Side-chain changes in a minibinder directed at bacterial dihydrofolate reductase

A binder for this site on bacterial dihydrofolate reductase had to cover greasy and charged groups lying close together. Valines and a phenylalanine offered nonpolar surface, but acidic side chains sat among them, and burying a carboxylate without a polar partner is costly. A neighbouring strand and loop added backbone groups, whose hydrogen bonds demand precise placement. The effects described here were derived from computationally predicted structures evaluated at the binding interface, so neither structures nor outcomes were measured.

The target sequence was: MGVSISLVVAAATNNAIGKDGKMPWHLPNDMKHFKNVTWGMPVVMGRKTFESLGKVLPGRKNIVISRQSGWQVEGTVGVRSIDDALFVAKETDAKEIMVIGGGEIYKTLFDKAKRIYLTRVEAEPEGDTFFPSLDPKDWYLVSQKNHEADEKNAYNYSFQVWERI

The starting binder, a helical protein of 72 residues, was: SEKKLDELSKKMKYMSKELAKVYFKALKKKIGDDKKPTKEEVEEYVDEKGEELGKDEEEKKEAKKMLLAMLE

In silico complex, binder last:
């Protein structure tokens, strides 16, 4: 049974996704979108991303990659490698594995991913962690929904779905 | 038991309790959900899966210890 890998990411126009372990913006509507996109699926993340979330994500199988000896957190499946994470995710029988960061995990799994749920944030913040550029020869934009900033969401943003050609 | 598995997992460098459960479930799927794995089947499965996933000997030893505890 085939299973596909999808990346779920919010990236600024300069491709920044983080600074000092935090997102450079606060977009409540993106947090809601993230929940809707990932609900019911196995989610694969690095330890730093897990710690920045501050909680186990409800309604999703949380798979956390950590090289720290003995790392275990109730409600998650702790693993030491991406291969272990993919093994665990495939054992859920889900058809889609949702990779939610951080930057090292995105880069490592980029060539295996067939779909990207990308929130494009119209900002150019200073960043130390970046998402790979999407070459239009390799990626096709399937859909885009644009949103303007409002009182609670400080930037314009769009929810995009990209698929590998 | 669950409590014994919890206590054992605290001593492990590489295996979490939840990862061990995933290994065990996968083994049962391979041999038939109705069957109880033998010690030999556990050890053989860990060796085979460990080679597939690039595990060293210490990692395999921890996985074996955890899965054998689940047979009780």
């Amino acid at each position: 049974m085939g299973v596909s890998i999808s990346l779920v990411v919010a990236a600024a126009t300069n491709n920044a996704i983080g600074k000092d372990g935090k997102m450079p913006w606060h977009l409540p509507n993106d947090m809601k979108h993230f929940k809707n996109v990932t609900w019911g699926m196995p989610v694969v993340m690095g330890r730093k991303t897990f710690e920045s979330l501050g909680k186990v994500l409800p309604g999703r199988k949380n798979i956390v990659i950590s090289r720290q000896s003995g790392w275990q957190v109730e409600g998650t499946v702790g693993v030491r490698s991406i291969d272990d994470a993919l093994f665990v995710a495939k054992e859920t029988d889900a058809k889609e594995i949702m990779v939610i960061g951080g930057g090292e995990i995105y880069k490592t799994l980029f060539d295996k991913a067939k779909r990207i749920y990308l929130t494009r944030v119209e900002a150019e913040p200073e960043g130390d962690t970046f998402f790979p550029s999407l070459d239009p020869k390799d990626w096709y934009l399937v859909s885009q929904k644009n949103h303007e900033a409002d009182e609670k969401n400080a930037y314009n943003y769009s929810f995009q779905v990209w698929e590998r050609i | 038991s669950e409590k014994k598995l919890d206590e054992l997992s605290k001593k492990m460098k590489y295996m979490s309790k939840e990862l061990a459960k995933v290994y065990f479930k996968a083994l049962k799927k391979k041999i038939g959900d109705d069957k109880k794995p033998t010690k030999e089947e556990v050890e053989e499965y860990v060796d085979e899966k460990g080679e597939e996933l690039g595990k060293d000997e210490e990692e395999k030893k921890e996985a074996k210890k955890m899965l054998l505890a689940m047979l009780e």

The binder's second helix lay across target Val77 and Val79, in a strand, and Phe87, Val88 and Glu91, in a helix. The binder segment leading into its second helix met target Gly70, Gln72, Gly78 and Arg80, while its third helix and the following loop reached target Asp83, Asp84 and Phe87. Each round altered the baseline, meaning the best design so far, initially the starting binder. All changes were made in the binder.

The first round changed valine 22 to histidine in the second helix, where the valine packed against target Phe87, Val88 and Glu91. Recognition of the target was predicted to deteriorate sharply, and the change was discarded. His22 hydrogen-bonded to target Lys61 and Glu91 and touched Val77 and Val88, but left Phe87. Binder Tyr23 also gained a hydrogen bond to target Asp84. The new bonds probably could not repay the cost of placing a polar ring on a largely nonpolar patch.

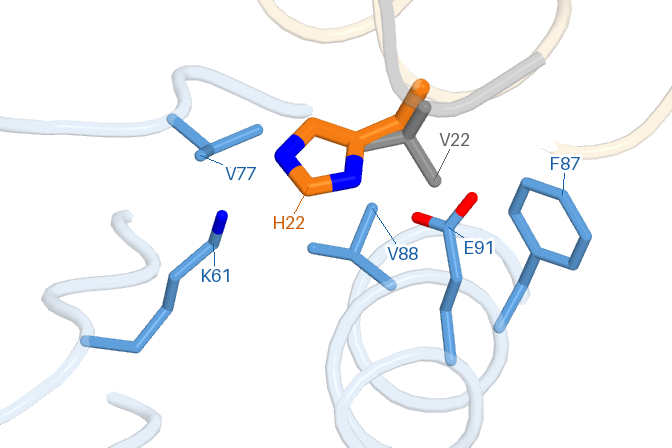
Valine 22 to histidine near target Lys61, Phe87, Val88 and Glu91, with the old side chain gray, the new one orange and target residues blue. These views use one predicted model apiece and draw its polar contacts as dashes; the text goes by what most predictions agree on, which may be fewer bonds.

The second round combined glutamate 18 to valine with lysine 49 to arginine. Glu18, in the second helix, rested on target Val77, and Lys49, in the third, on target Phe87. Benchmarked against the baseline, the variant ranked far lower for predicted binding and was dropped. No reliable binding pose emerged. Valine's poor fit to helices may have contributed, but the two effects could not be separated.

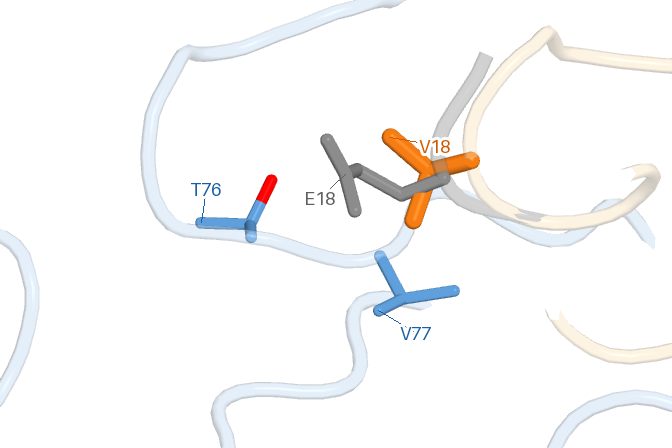
Glutamate 18 to valine beside target Thr76 and Val77.

The third round paired tyrosine 45 to methionine with glutamate 59 to arginine. Tyr45, in the third helix, only grazed target Phe87, and Glu59, in the fourth, made no consistent contact. The computed effect on binding was a large decrease, and neither change was kept. The complex could not be modelled with confidence, which such sparse original contacts did not explain.

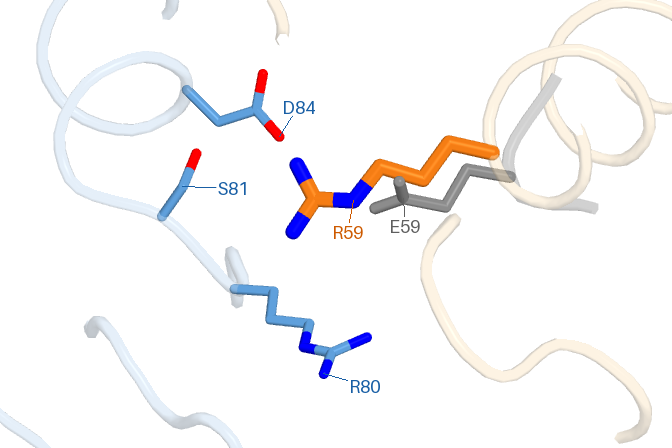
Glutamate 59 to arginine near target Arg80, Ser81 and Asp84.

The fourth round changed leucine 19 to isoleucine, at a second-helix position that packed on target Val79. Modelled recognition deteriorated greatly, so leucine stayed. The variant had no dependable placement on the target. Since the two residues are isomers, shape was the likely cause: isoleucine branches at the beta carbon, next to the backbone, and may have crowded this part of the interface.

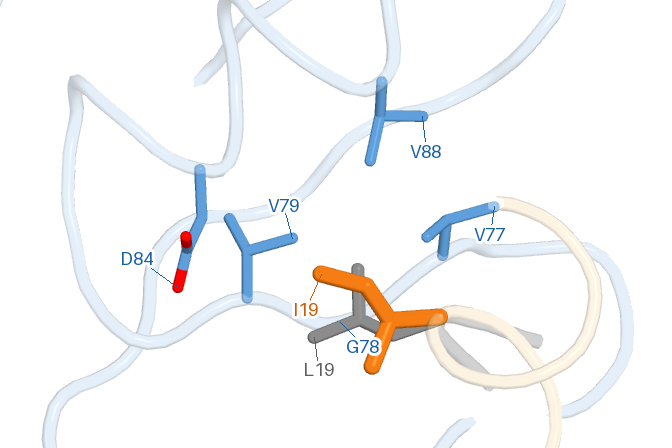
Leucine 19 to isoleucine among target Val77, Val79, Asp84 and Val88.

The fifth round joined serine 16 to alanine with leucine 19 to isoleucine. Ser16, in the loop before the second helix, touched target Gln72 and hydrogen-bonded to the backbone of Gly78, while Leu19 met target Val79. This variant ranked far below the baseline in predicted binding and was set aside. Its pose was again uncertain. Alanine lacks serine's hydroxyl, but isoleucine alone had already produced this outcome, so little could be learned about position 16.

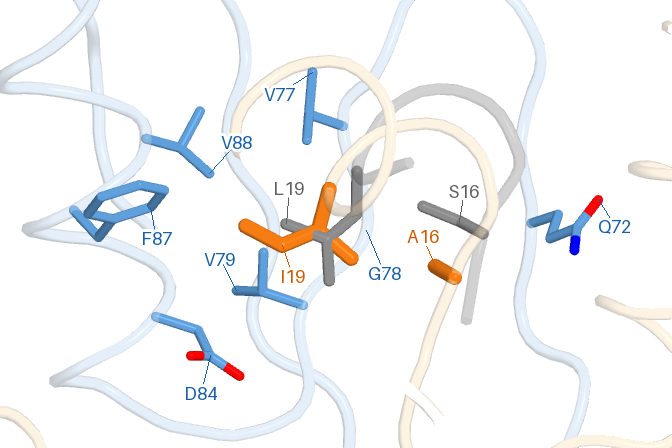
Serine 16 to alanine and leucine 19 to isoleucine near target Gln72, Gly78 and Val79.

The sixth round tested glutamate 59 to arginine alone, replacing a residue with no lasting hold on the target. Computed binding decreased, and the glutamate was retained. Arg59 formed a salt bridge with target Asp84, and binder Tyr23 hydrogen-bonded to the same aspartate, so the contacts did not account for the decline. Exposed salt bridges often yield little, because water already solvates both partners. The steeper fall in the third round suggested that replacing Tyr45 had added a cost.

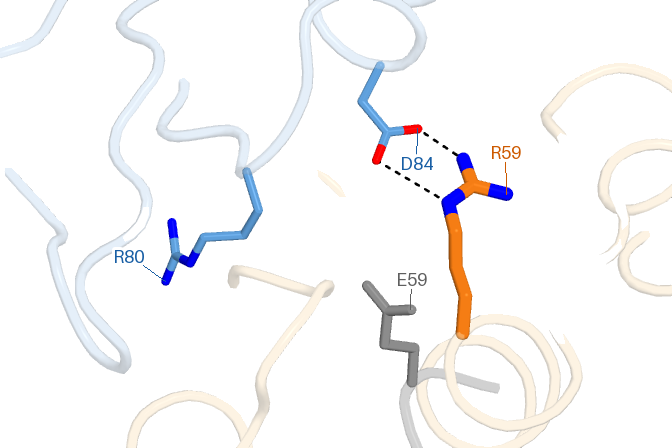
Glutamate 59 to arginine beside target Arg80 and Asp84.

The seventh round changed alanine 26 to proline, where the second helix packed against target Glu91. Recognition was expected to suffer severely, and the change was rejected. No credible pose was found. Proline lacks the amide hydrogen needed within a helix, and probably distorted the segment carrying much of the interface.

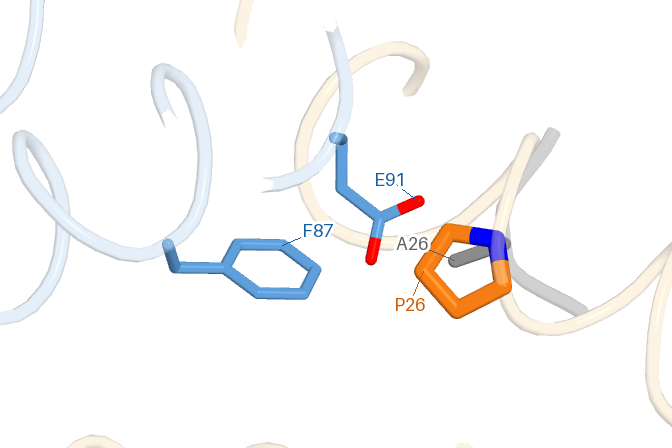
Alanine 26 to proline, overlaid on the baseline pose near target Phe87 and Glu91.

The eighth round changed lysine 55 to tyrosine in the loop after the third helix, where the lysine formed a salt bridge with target Asp84. Compared with the baseline, the variant ranked higher for predicted binding and took its place. Tyr55 both hydrogen-bonded to Asp84 and packed against it. Binder Ser16 gained packing on target Gly78, and binder Tyr23 bonded to Asp84, as it had in some lower-ranked variants. The tyrosine plausibly helped by supplying a polar partner along with a broad, rigid surface.

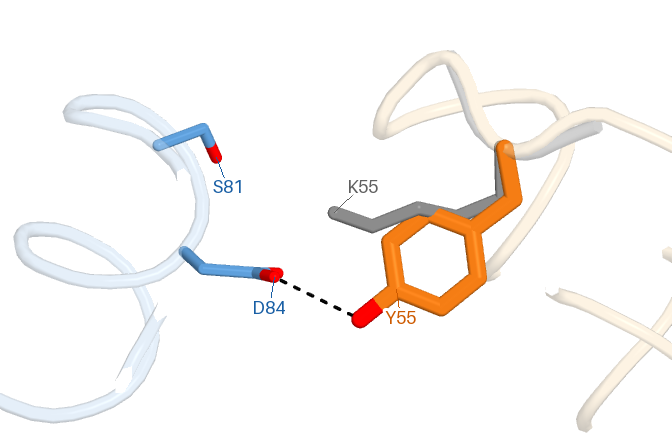
Lysine 55 to tyrosine beside target Ser81 and Asp84.

The ninth round, now with Tyr55 in place, combined serine 16 to glycine with tyrosine 23 to aspartate. Ser16 engaged target Gln72 and Gly78, while Tyr23, in the second helix, packed on target Phe87 and bonded to Asp84. The calculated result was a large drop in binding, and the baseline stood. The binder had no well-defined position. Glycine removed a hydroxyl and aspartate replaced an aromatic ring with negative charge near an acidic surface; either could have been responsible.

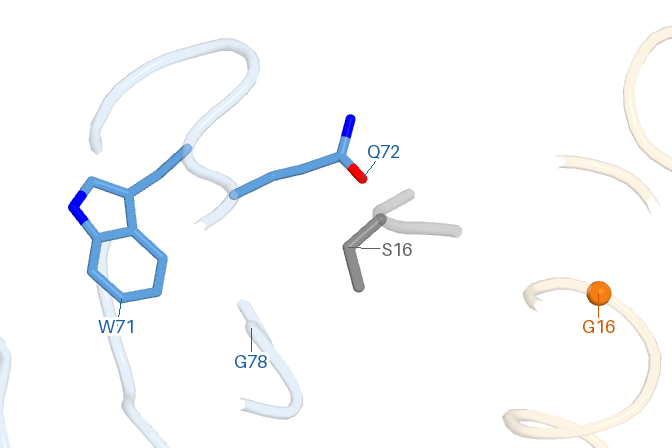
Serine 16 to glycine, overlaid on the baseline pose near target Trp71, Gln72 and Gly78.

The tenth round changed lysine 13 to glutamine, at a loop residue whose backbone hydrogen-bonded to that of target Gly70. Predicted recognition worsened, so lysine remained. Gln13 preserved the backbone bond, leaving the outcome unexplained by contacts, although the lost positive charge may have mattered near an acidic site.

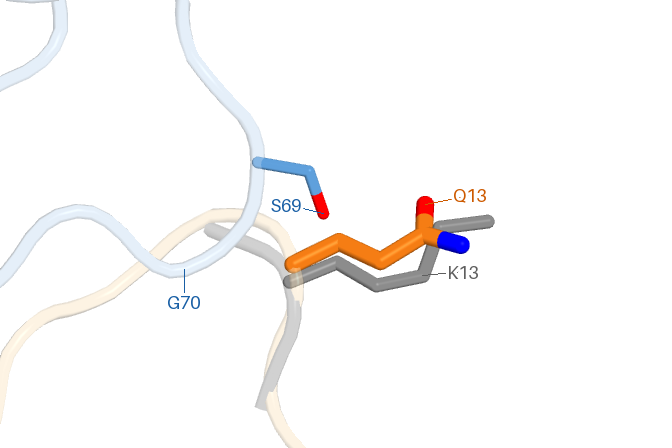
Lysine 13 to glutamine beside target Ser69 and Gly70.

The eleventh round paired tyrosine 23 to phenylalanine with alanine 26 to glycine. Both original residues touched target Phe87 in this baseline, and the tyrosine also bonded to target Asp84. Set against the baseline, the variant ranked much lower for modelled binding and was not pursued. Phe23 stayed on Phe87 without the hydrogen bond, Gly26 merely brushed target Glu91, and binder Ser16 stopped packing on target Gly78. Glycine may have loosened the helix, but neither change was isolated.

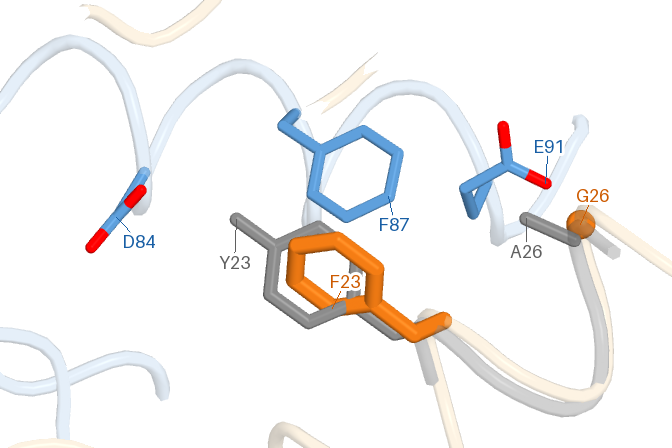
Tyrosine 23 to phenylalanine and alanine 26 to glycine near target Asp84, Phe87 and Glu91.

The twelfth round changed leucine 19 to phenylalanine, again at the contact with target Val79. Computed binding fell steeply, and the change was not adopted. Phe19 reached beyond Val79 to target Asp84, Phe87 and Val88, yet binder Val22 lost Phe87 and binder Tyr23 lost its bond to Asp84. The larger ring seemed to disturb its neighbours, perhaps leaving the tyrosine hydroxyl without a partner.

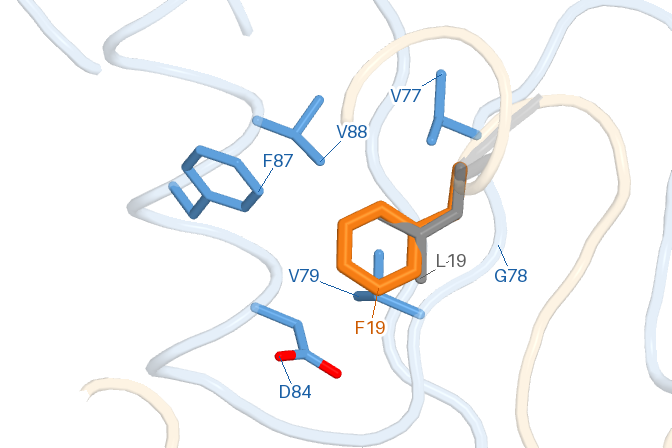
Leucine 19 to phenylalanine among target Val79, Asp84, Phe87 and Val88.

The thirteenth round combined leucine 19 to valine with lysine 29 to threonine. Leu19 sat on target Val79, and Lys29, farther along the same helix, formed a salt bridge with target Glu91. Recognition was forecast to be far poorer, and both changes were abandoned. No trustworthy pose resulted. Valine shares isoleucine's beta branch, consistent with the fourth round, but threonine's inability to form the salt bridge was another possible cause.

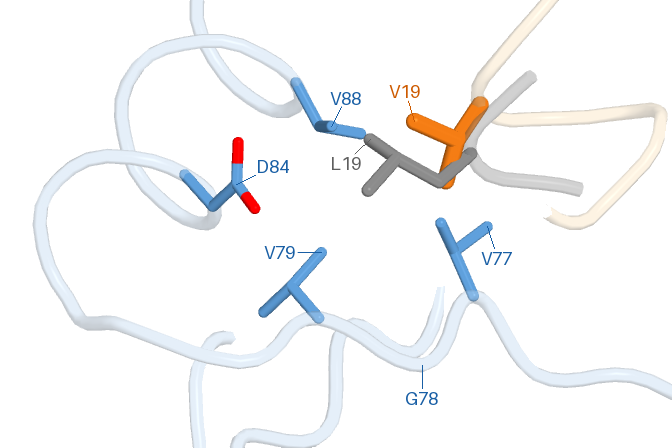
Leucine 19 to valine near target Val77, Val79 and Val88.

The fourteenth round joined serine 9 to tyrosine with glutamate 18 to isoleucine. Ser9, in the first helix, made a backbone hydrogen bond with target Gln72, and Glu18 lay against target Val77. The variant ranked far beneath the baseline for predicted binding and was discarded. Its docking could not be established. Both beta-branched replacements at position 18 had now accompanied this result, though neither was tested alone, and the bulk of Tyr9 might also have interfered.

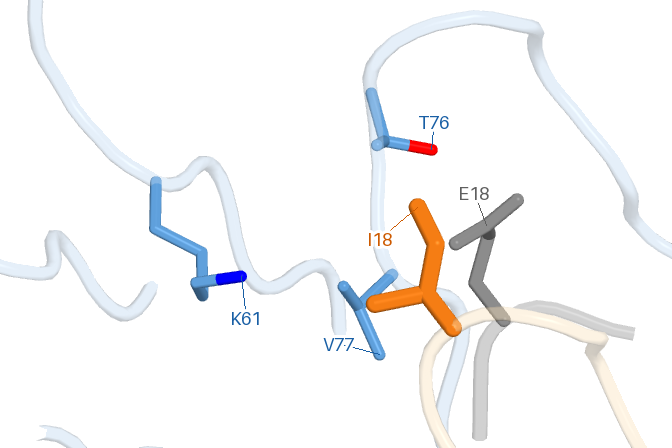
Glutamate 18 to isoleucine near target Lys61, Thr76 and Val77.

The fifteenth round brought together leucine 19 to phenylalanine and tyrosine 23 to phenylalanine, one helical turn apart. Leu19 touched target Val79, while Tyr23 touched target Phe87 and bonded to Asp84. Computed binding increased, and this variant became the baseline. Phe19 again spread over target Val79, Asp84, Phe87 and Val88, Phe23 held Phe87, and binder Val22 again left Phe87. The only difference from the twelfth round was the missing hydroxyl at position 23. A plausible reading was that Phe19 denied this hydroxyl its partner, and that removing it let the broader packing pay off.

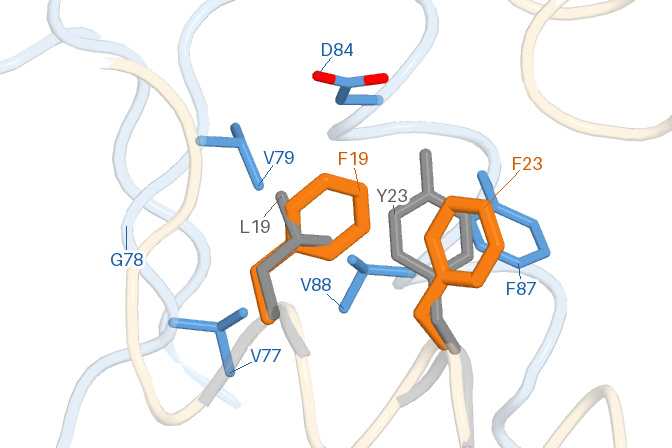
Leucine 19 to phenylalanine and tyrosine 23 to phenylalanine near target Val79, Asp84, Phe87 and Val88.

The sixteenth round, on the baseline carrying Phe19, Phe23 and Tyr55, paired isoleucine 31 to valine with glutamate 48 to lysine. These residues, in the second and third helices respectively, had no persistent target contacts. Predicted recognition continued essentially unaltered, and neither change was carried forward. The replacements also stayed clear of the target, which probably explained the tolerance.

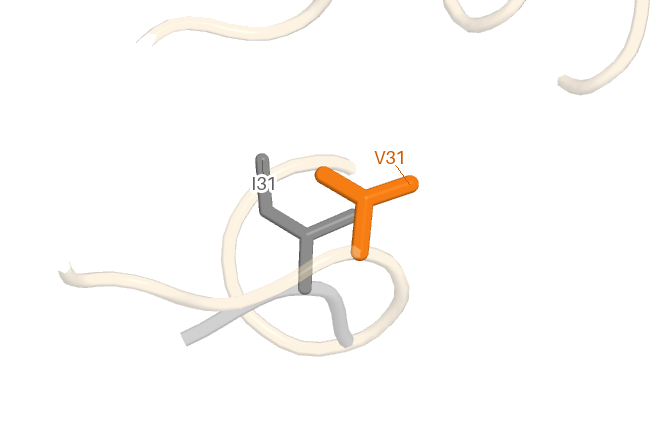
Isoleucine 31 to valine, with no target residue near enough to be drawn.

The seventeenth round changed valine 22 to isoleucine, where the valine now packed on target Val88 and Glu91. Variant and baseline ranked about equally for modelled binding, so valine was kept. Ile22 added contact with target Val77, but binder Ala26 lost target Glu91 and binder Leu53 lost target Phe87. The gain and losses apparently offset each other, and, unlike histidine, isoleucine preserved the position's nonpolar character.

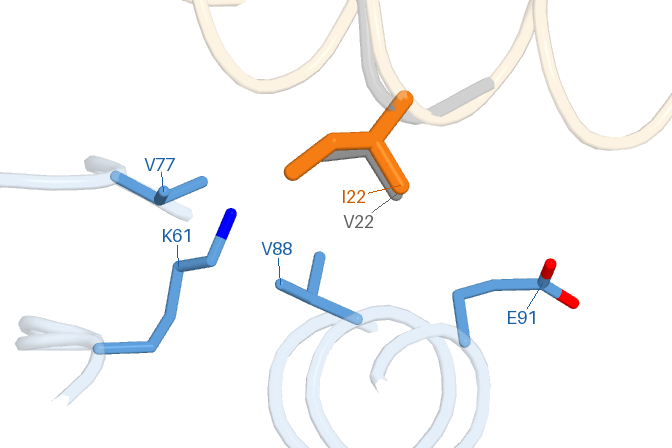
Valine 22 to isoleucine among target Lys61, Val77, Val88 and Glu91.

The eighteenth round examined glutamate 48 to lysine alone, at a position without regular target contact. Computed binding showed no appreciable change, and the baseline was retained. Lys48 likewise did not engage the target, suggesting that charge at this position mattered little.

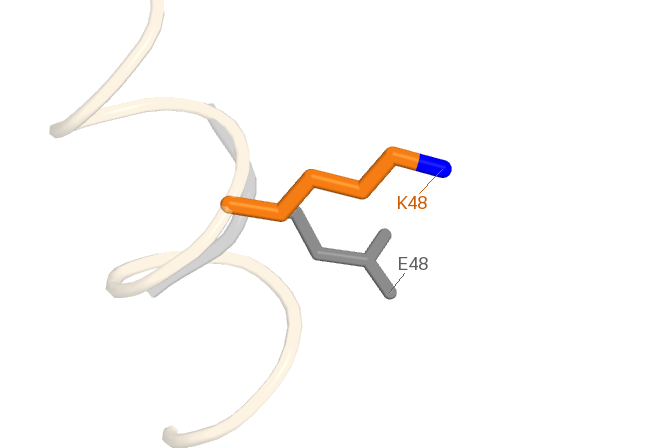
Glutamate 48 to lysine, with no target residue close enough to appear.

The nineteenth round combined lysine 49 to serine with tyrosine 55 to lysine. Lys49 packed on target Phe87, and Tyr55 packed on and hydrogen-bonded to target Asp84. Recognition was predicted to deteriorate strongly, and the variant was rejected. Ser49 made no stable contact, Lys55 restored the original salt bridge, and binder Ala26 lost target Glu91. The eighth round implicated the loss of tyrosine, while shortening residue 49 may have added to the cost by uncovering part of Phe87.

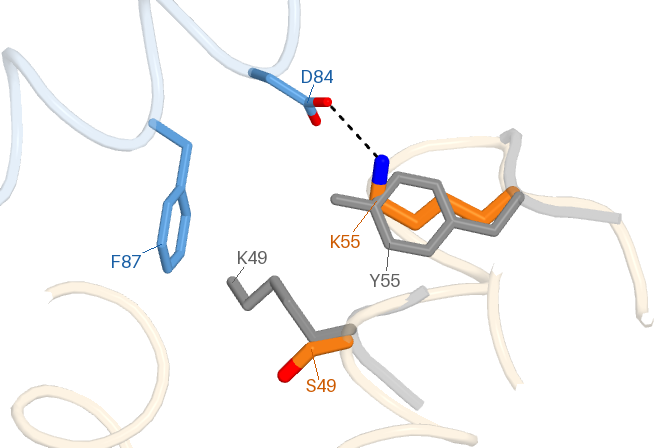
Lysine 49 to serine and tyrosine 55 to lysine near target Asp84 and Phe87.

The best design overall was that of the fifteenth round, carrying leucine 19 to phenylalanine, tyrosine 23 to phenylalanine and lysine 55 to tyrosine. It ranked far above the starting binder for predicted binding, and its interface was modelled with confidence.

Its sequence was: SEKKLDELSKKMKYMSKEFAKVFFKALKKKIGDDKKPTKEEVEEYVDEKGEELGYDEEEKKEAKKMLLAMLE

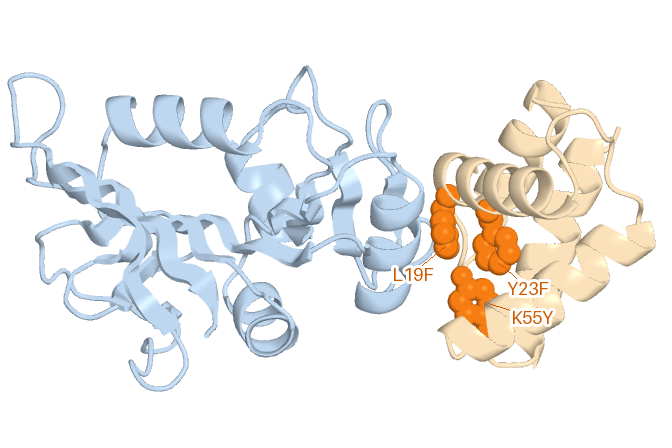
The whole final complex, with the target pale blue, the binder pale orange and side chains differing from the start shown as orange spheres.

Taken together, the predictions favored nonpolar coverage of target Val79, Phe87 and Val88 from the binder's second helix. Phenylalanine at binder position 19 was favored only alongside phenylalanine at 23. Position 22 accepted valine or isoleucine, while Ala26, Lys49 and Leu53 completed the packing around target Phe87. At target Asp84, the models preferred a tyrosine at position 55, able both to pack and to hydrogen-bond, over a lysine salt bridge.

At the margins, the favored design kept binder Ser9, Ser16 and Lys17 against target Gln72 and Gly78, Tyr14 on Arg80, Glu18 on Val77 and Lys29 paired with Glu91, although none of these was varied alone. Lysine was preferred to glutamine at position 13, whereas positions 31 and 48 tolerated the changes tried. The predictions argued against beta branching at 19, histidine at 22, proline at 26, arginine at 59 and tyrosine at 23 beside Phe19, and less certainly against glycine at 26 and beta branching at 18. Extra hydrogen bonds or salt bridges did not by themselves ensure better predicted binding; the models favored side chains that suited both the target surface and their neighbours in the binder.